Q: The target is a DUF406 family protein from Ferrimonas: MESKTQDLITECCGAYMDVGAVISEEDTVLSLPITAASEADARAEFEKLEAAAKARFADVQTDAQWQQETGTLQARLVFSCAAERLIFEMQLN

The starting minibinder is: SSLVIRFDYKERRWFVYDPERRVWREASEEEVREILREKGLERHFRALREHIEELRRLLERRGISFEILTKKGIIRLGFHDNNFYIAYLLQ

Structure prediction before any mutation:
């Protein structure tokens, strides 16, 4: 059964069976640490990402929390589904 | 049951695979949406459809597939020979 299904995927979709990424459908949150010299600089960087995400995914929710000890903005993007997160992550690379 | 669907970027048409007859059949986008809705995948399809031109670019580079794990099975996404593939592999 699994063997027949795998043969089917190879037959109809070609030879590309390598998986580049695997995520759960419940993994809708992307965490992105942004390190910068100051909170203002980090938030300016995040603003660009937030604008890009909201332009492509209308329902995305964002938040960010500055960590003084590490000079890092802990940014989060919450997507409506795992497919949206996957697409956005692929666009970042 | 497992499902394989493709979008042909050149012809800009959808096809659904019939594994018993071993043939592809053309389907309207509306039919594809209904098939995926019945499998609980409409939200994923909406996202993939809205970004289908970007997906071509993102997936084409290396022919790498991506997987989303669901409670009932696995969604595999890939690109090959100018076609975007959606496979739903039930466990």

All structures here are modeled, and every effect on binding is a prediction, not a measurement.

What does Glu54Leu do, in the binder's second helix?

A: Glu54 forms a salt bridge with target Arg56 and a hydrogen bond with target Gln91. The mutation is computed to be favorable, and this variant becomes the reference. Leucine lies against both residues, probably covering the hydrocarbon parts of their side chains. Binder Arg62 also gains a hydrogen bond to the backbone of target Met90.

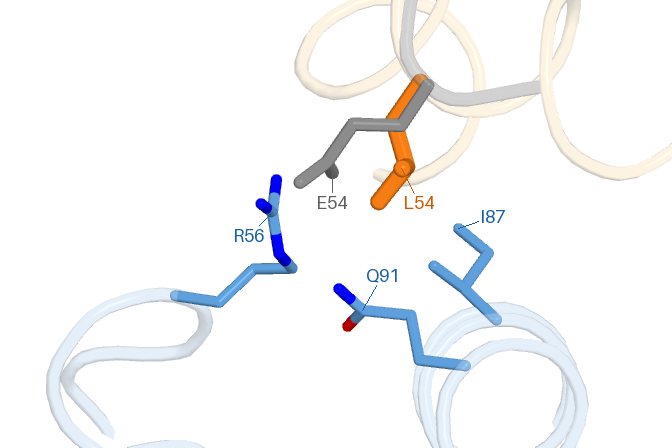
Glu54Leu beside target Arg56, Ile87 and Gln91, with the old side chain gray, the new one orange and target residues blue. Here and below, any dashes link polar atoms that lie close in one sampled model; the text goes by what most predictions agree on, which may be fewer bonds.

Q: What about Leu54Gln, Leu69Tyr and Tyr85Leu together?

A: Leu69, in the fourth strand, touches target Val22 and pairs its backbone with target Ile23 and Glu25. Tyr85, in the sixth, meets target Cys13, and Leu54 covers target Arg56 and Gln91. The variant ranks worse. Tyr69 keeps the pairing and Gln54 hydrogen-bonds to Arg56, but Leu85 hardly reaches Cys13. Reduced nonpolar contact may be the cost.

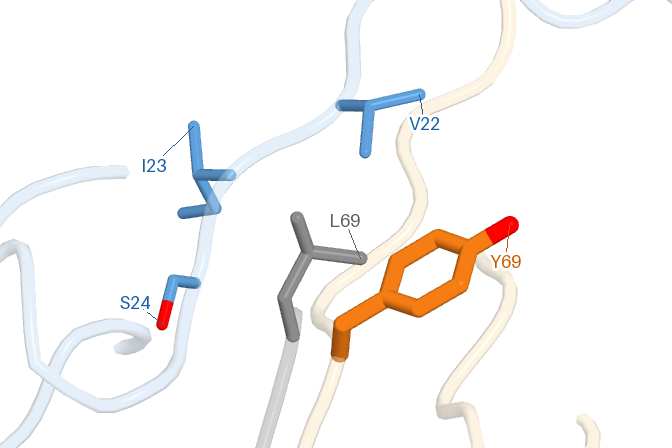
Leu69Tyr beside target Val22, Ile23 and Ser24.

Q: And Arg22Ser, Leu48Ile and Leu55Arg?

A: Arg22, in the third strand, forms a salt bridge with target Glu11, while helical Leu48 and Leu55 rest on target Ala83 and Ile87. The predicted effect is strongly negative, with no reliable binding geometry. Losing the bridge or putting a charge against Ile87 could each contribute.

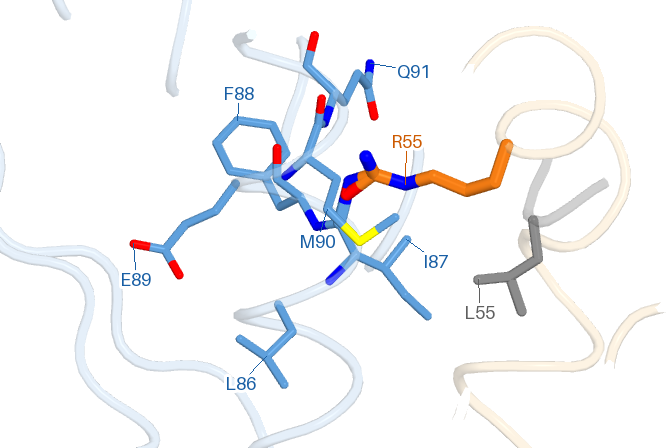
Leu55Arg near target Leu86, Ile87, Met90 and Gln91.

Q: How do Arg43Gly, His51Leu and Leu69Lys fare?

A: In the second helix, Arg43 bonds to the backbone of target Ser80 and touches Cys81, and His51 nestles against target Arg56, Phe57 and Ile87. Leu69 lies on target Val22. The variant comes out far behind in the prediction. Its placement is too uncertain for contacts to explain why.

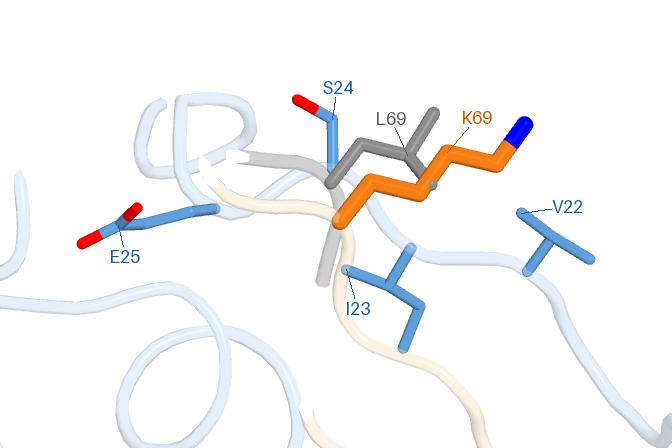
Leu69Lys beside target Val22, Ile23, Ser24 and Glu25.

Q: What happens with Arg6Leu, Leu54Glu and Arg76Glu?

A: Arg6, in the first strand, has no steady partner. Arg76, in the fifth, hydrogen-bonds to target Gln6, and Leu54 covers target Arg56 and Gln91. The combination is computed to be unfavorable. The binder shifts: Leu6 meets target Leu8, Ile9 and Cys12, and Glu54 restores its salt bridge, but the bond to Gln6 disappears. Undoing the favorable leucine at 54 probably contributes.

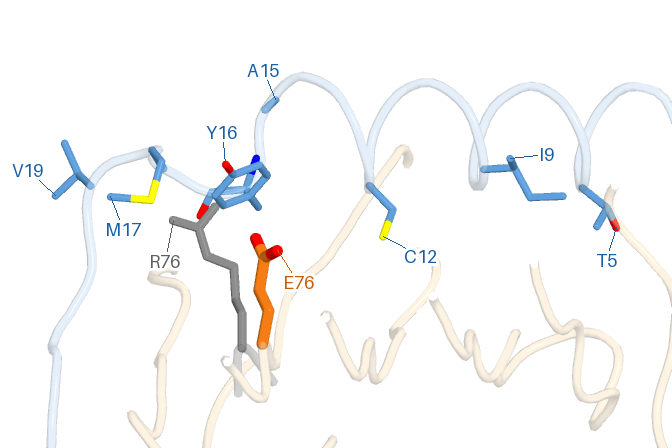
Arg76Glu near target Thr5, Ile9 and Met17.

Q: And Ala47Ile, Arg76Tyr and Leu77Ala?

A: Helical Ala47 grazes target Cys81, Ala83, Glu84 and Ile87. Arg76 bonds to target Gln6, and Leu77 just reaches target Leu86. This variant ranks worse. Ile47 fits more closely against Cys81, Ala83 and Glu84, and Tyr76 meets target Thr5 and Ile9. Those gains may not repay the lost hydrogen bond and the contacts that binder Arg43 and Leu48 give up.

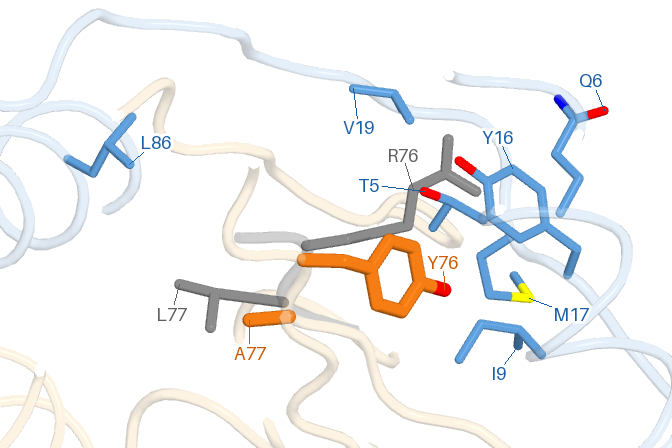
Arg76Tyr and Leu77Ala near target Thr5, Gln6, Ile9 and Leu86.

Q: What of Tyr17Lys, His51Tyr and Leu69Glu?

A: Tyr17, in the second strand, covers target Leu8 and Cys12. His51 sits against target Arg56, Phe57 and Ile87, and Leu69 against target Val22. The prediction puts the variant far behind. Tyr51 adds a bond to Arg56's backbone and Glu69 keeps the strand pairing. Lys17 trades its nonpolar partners for a salt bridge with target Glu11, possibly a poor exchange.

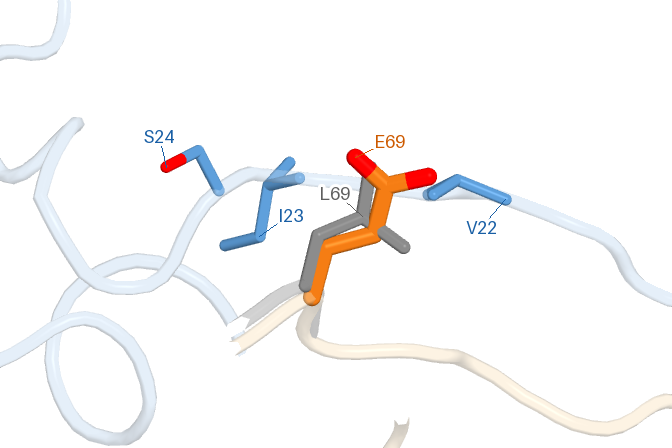
Leu69Glu beside target Val22, Ile23 and Ser24.

Q: Suppose His51Tyr comes with Leu69Phe and Ala87Met?

A: His51 and Leu69 start with those same partners, and Ala87, in the sixth strand, touches target Ile9. The result is computed to be strongly unfavorable. Tyr51 and Phe69 retain the old contacts, while Met87 meets target Cys13 instead. Added bulk may fit poorly, but the contacts do not explain so large a drop.

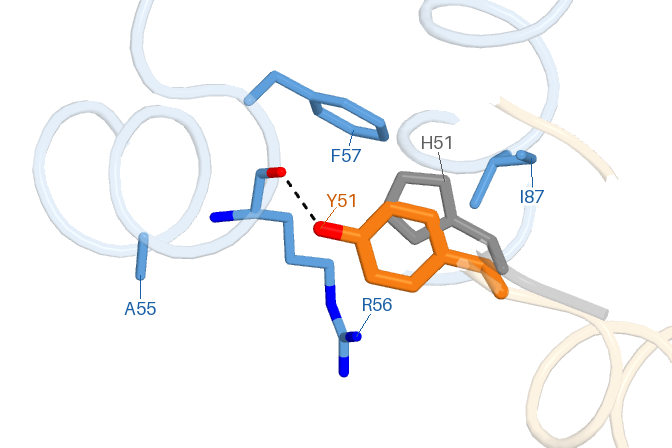
His51Tyr beside target Arg56, Phe57 and Ile87.

Q: How about Leu54Phe, Arg62Leu and Arg76Gln?

A: Arg62, late in the second helix, touches target Met90 and Asn93 and bonds to their backbones. Arg76 bonds to target Gln6, and Leu54 covers target Arg56 and Gln91. The predicted effect is negative. Phe54 additionally reaches target Ile87, but Leu62 has no lasting contact and Gln76 simply rests on target Thr5. The arginines' lost hydrogen bonds are a plausible cause.

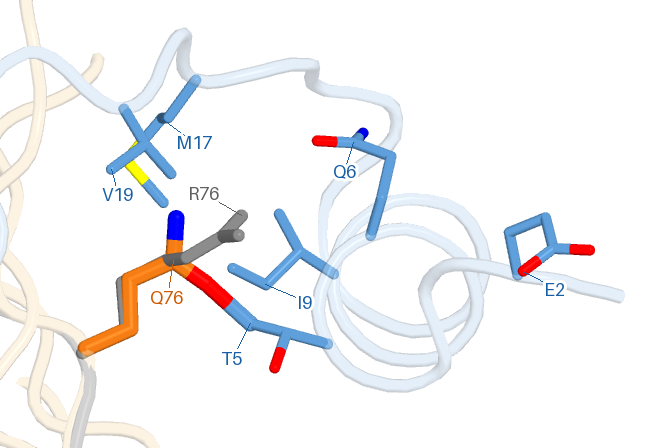
Arg76Gln near target Thr5, Gln6 and Ile9.

Q: And Pro19Leu, Leu58Lys and Arg62His?

A: Pro19, in a loop, brushes target Glu11. Helical Leu58 lies on target Met90 and Gln91, and Arg62 bonds to the Met90 and Asn93 backbones. The variant comes out behind in the prediction. Leu19 finds target Leu8, and Lys58 takes over the backbone bonds as His62 disengages. However, binder Leu54 loses Arg56 and Gln91, suggesting a less well seated helix.

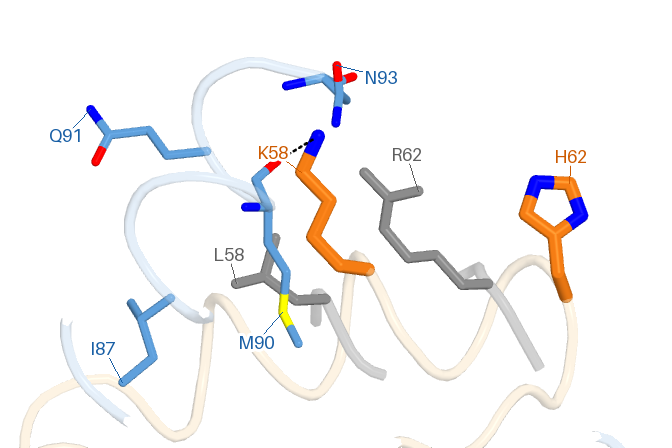
Leu58Lys and Arg62His near target Met90, Gln91 and Asn93.

Q: What do Ala47Trp, His51Ile and Phe66Trp do?

A: Ala47 and His51 face the target around Ile87, and Phe66, in the fourth strand, contacts target Ala21, Leu86 and Met90. The variant ranks far worse, and the model cannot place it with confidence. The tryptophans might crowd the interface, though that is speculation.

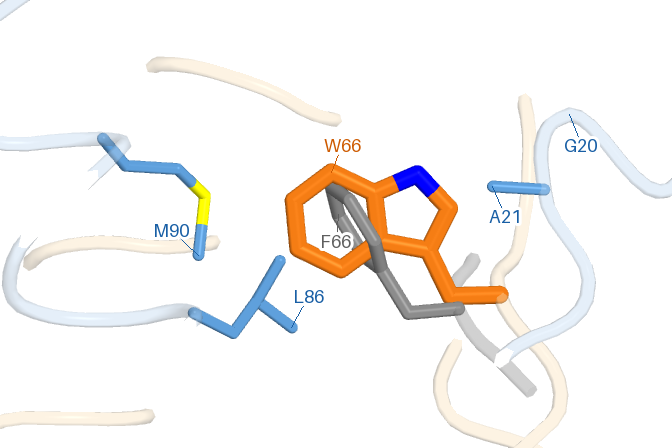
Phe66Trp near target Ala21, Leu86 and Met90.

Q: And Thr70His alone?

A: Thr70, in the loop after the fourth strand, leans on target Glu25. The mutation is computed to be strongly unfavorable. His70 keeps that contact and adds a hydrogen bond, while binder Arg62 loses touch with target Asn93. This hardly explains the drop; perhaps the loop accommodates a small side chain better.

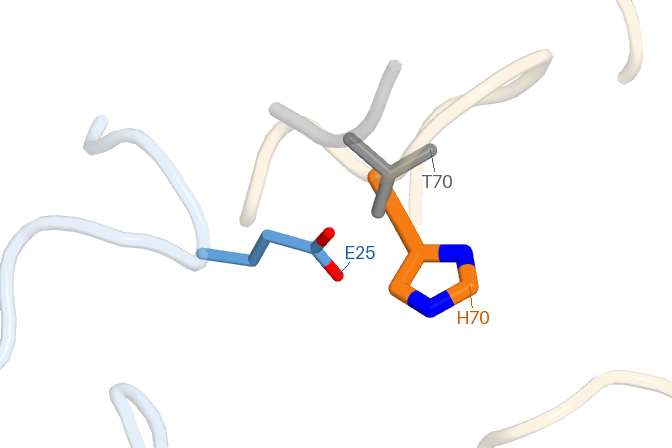
Thr70His beside target Glu25.

Q: What about Tyr17Thr, His44Phe and Leu54Trp?

A: Tyr17 covers target Leu8 and Cys12, helical His44 touches target Ala82 and Ala83, and Leu54 meets target Arg56 and Gln91. The predicted effect is strongly negative. No dependable arrangement emerges, so the cause stays unresolved.

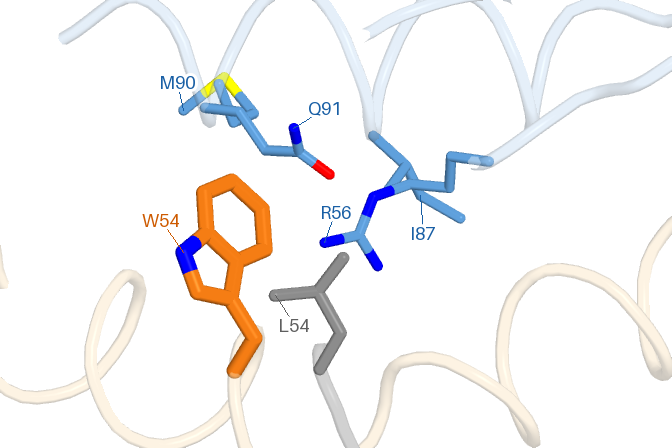
Leu54Trp near target Arg56, Ile87, Met90 and Gln91.

Q: And Leu54Trp with Tyr17Gln and Arg76Leu?

A: Leu54 and Tyr17 begin as just described, and Arg76 bonds to target Gln6. This ranks far worse. Gln17 only skims target Cys12, while Leu76 contacts target Thr5, Gln6 and Ile9. Trp54 spreads onto target Ile87 and Met90, but binder Leu58, Leu59 and Arg62 lose interactions there, suggesting that the large ring displaces its neighbors.

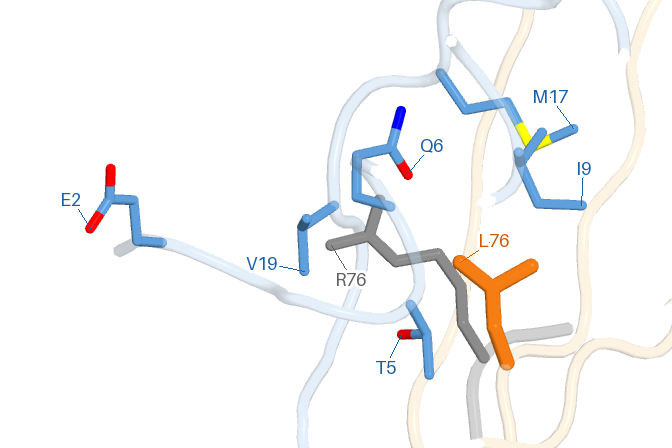
Arg76Leu near target Thr5, Gln6 and Ile9.

Q: How do Arg43Asn, His44Ile and Phe66Val fare?

A: Arg43 engages target Ser80 and Cys81, His44 target Ala82 and Ala83, and Phe66 target Ala21, Leu86 and Met90. The variant comes out ahead in the prediction and becomes the reference. Asn43 and Ile44 make only glancing contact, and Val66 keeps Ala21 and Leu86. Binder Arg46 now bonds to Ser80 and forms a salt bridge with target Glu84. Smaller side chains may let the helix settle differently, and valine suits a strand, but no mutation can be credited alone.

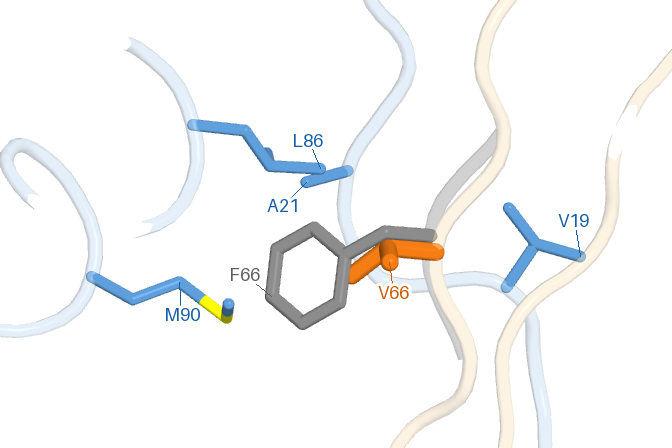
Phe66Val near target Ala21, Leu86 and Met90.

Q: What happens with Leu54Ala, Ala87Ser and Leu89Gly?

A: Leu54 now touches target Ile87 as well as Arg56 and Gln91. In the sixth strand, Ala87 meets target Ile9, and Leu89 target Thr5 and Ile9. The outcome is computed to be strongly unfavorable. Ala54 and Ser87 scarcely reach the target and Gly89 loses contact, so the likely cause is missing nonpolar surface.

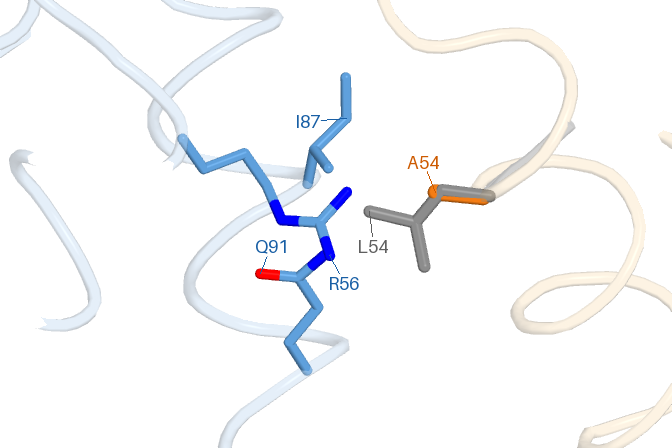
Leu54Ala beside target Arg56, Ile87 and Gln91.

Q: And Leu54Gln by itself?

A: Leu54 lies against target Arg56, Ile87 and Gln91. The variant ranks far worse. Glutamine hydrogen-bonds to Arg56 and Gln91 but leaves Ile87, and binder Arg46 loses its links to target Ser80 and Glu84. Polar bonds here apparently cannot replace leucine's nonpolar fit.

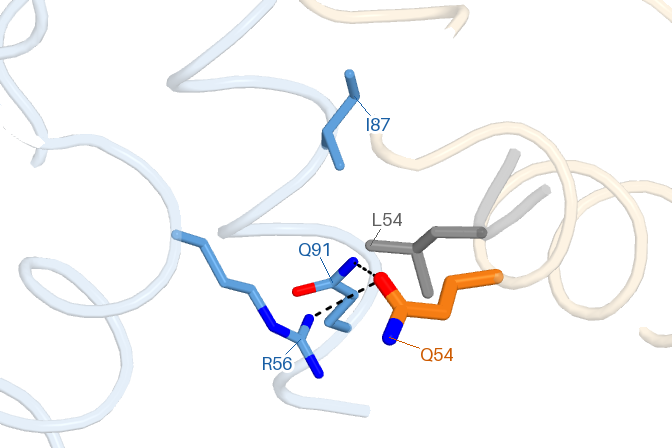
Leu54Gln beside target Arg56, Ile87 and Gln91.

Q: What of Ser2His, His51Tyr and Arg62Met?

A: Ser2, at the chain's start, has no regular partner. His51 meets target Arg56, Phe57 and Ile87, and Arg62 bonds to the backbone of target Met90. The predicted effect is negative. His2 reaches target Leu8 and Tyr51 adds a bond to Arg56's backbone. Met62 touches Met90 without the hydrogen bond, which may matter.

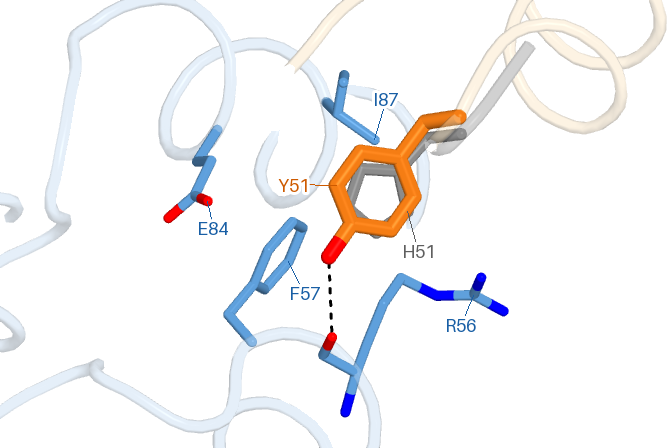
His51Tyr beside target Arg56, Phe57, Glu84 and Ile87.

Q: Which design is best overall?

A: The one carrying Arg43Asn, His44Ile, Glu54Leu and Phe66Val, which ranks far better than the start and has a confidently predicted interface: SSLVIRFDYKERRWFVYDPERRVWREASEEEVREILREKGLENIFRALREHIELLRRLLERRGISVEILTKKGIIRLGFHDNNFYIAYLLQ

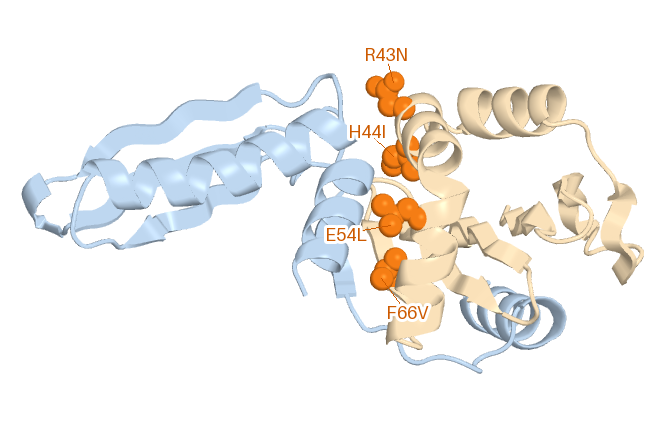
The final complex, with the target pale blue, the binder pale orange and side chains that differ from the start as orange spheres.

Q: What does this target want from a binder?

A: The predictions favor a helix laying leucines 54, 55, 58 and 59 across the target patch of Ile87, Met90 and Gln91, flanked by binder His51 and Arg62, with Arg46 reaching target Glu84. Position 54 has the clearest evidence: leucine outranks glutamate and glutamine in single mutations.

They also favor backbone pairing of binder residues 65 to 69 with the target's stretch from Asp18 to Glu25, with compact Val66 and Thr70. Binder Val4, Tyr17, Trp24, Tyr85, Ala87 and Leu89 supply mostly nonpolar cover for the target helix from Thr5 to Cys13.

The models argue against polar side chains at 54 and histidine at 70. Variants that put alanine or aromatics at 54, or replace Tyr17, His51, Arg62, Leu69 or Arg76, also rank worse, though always with other mutations present. Overall, the predictions favor keeping snug nonpolar contacts over trading them for extra hydrogen bonds or salt bridges.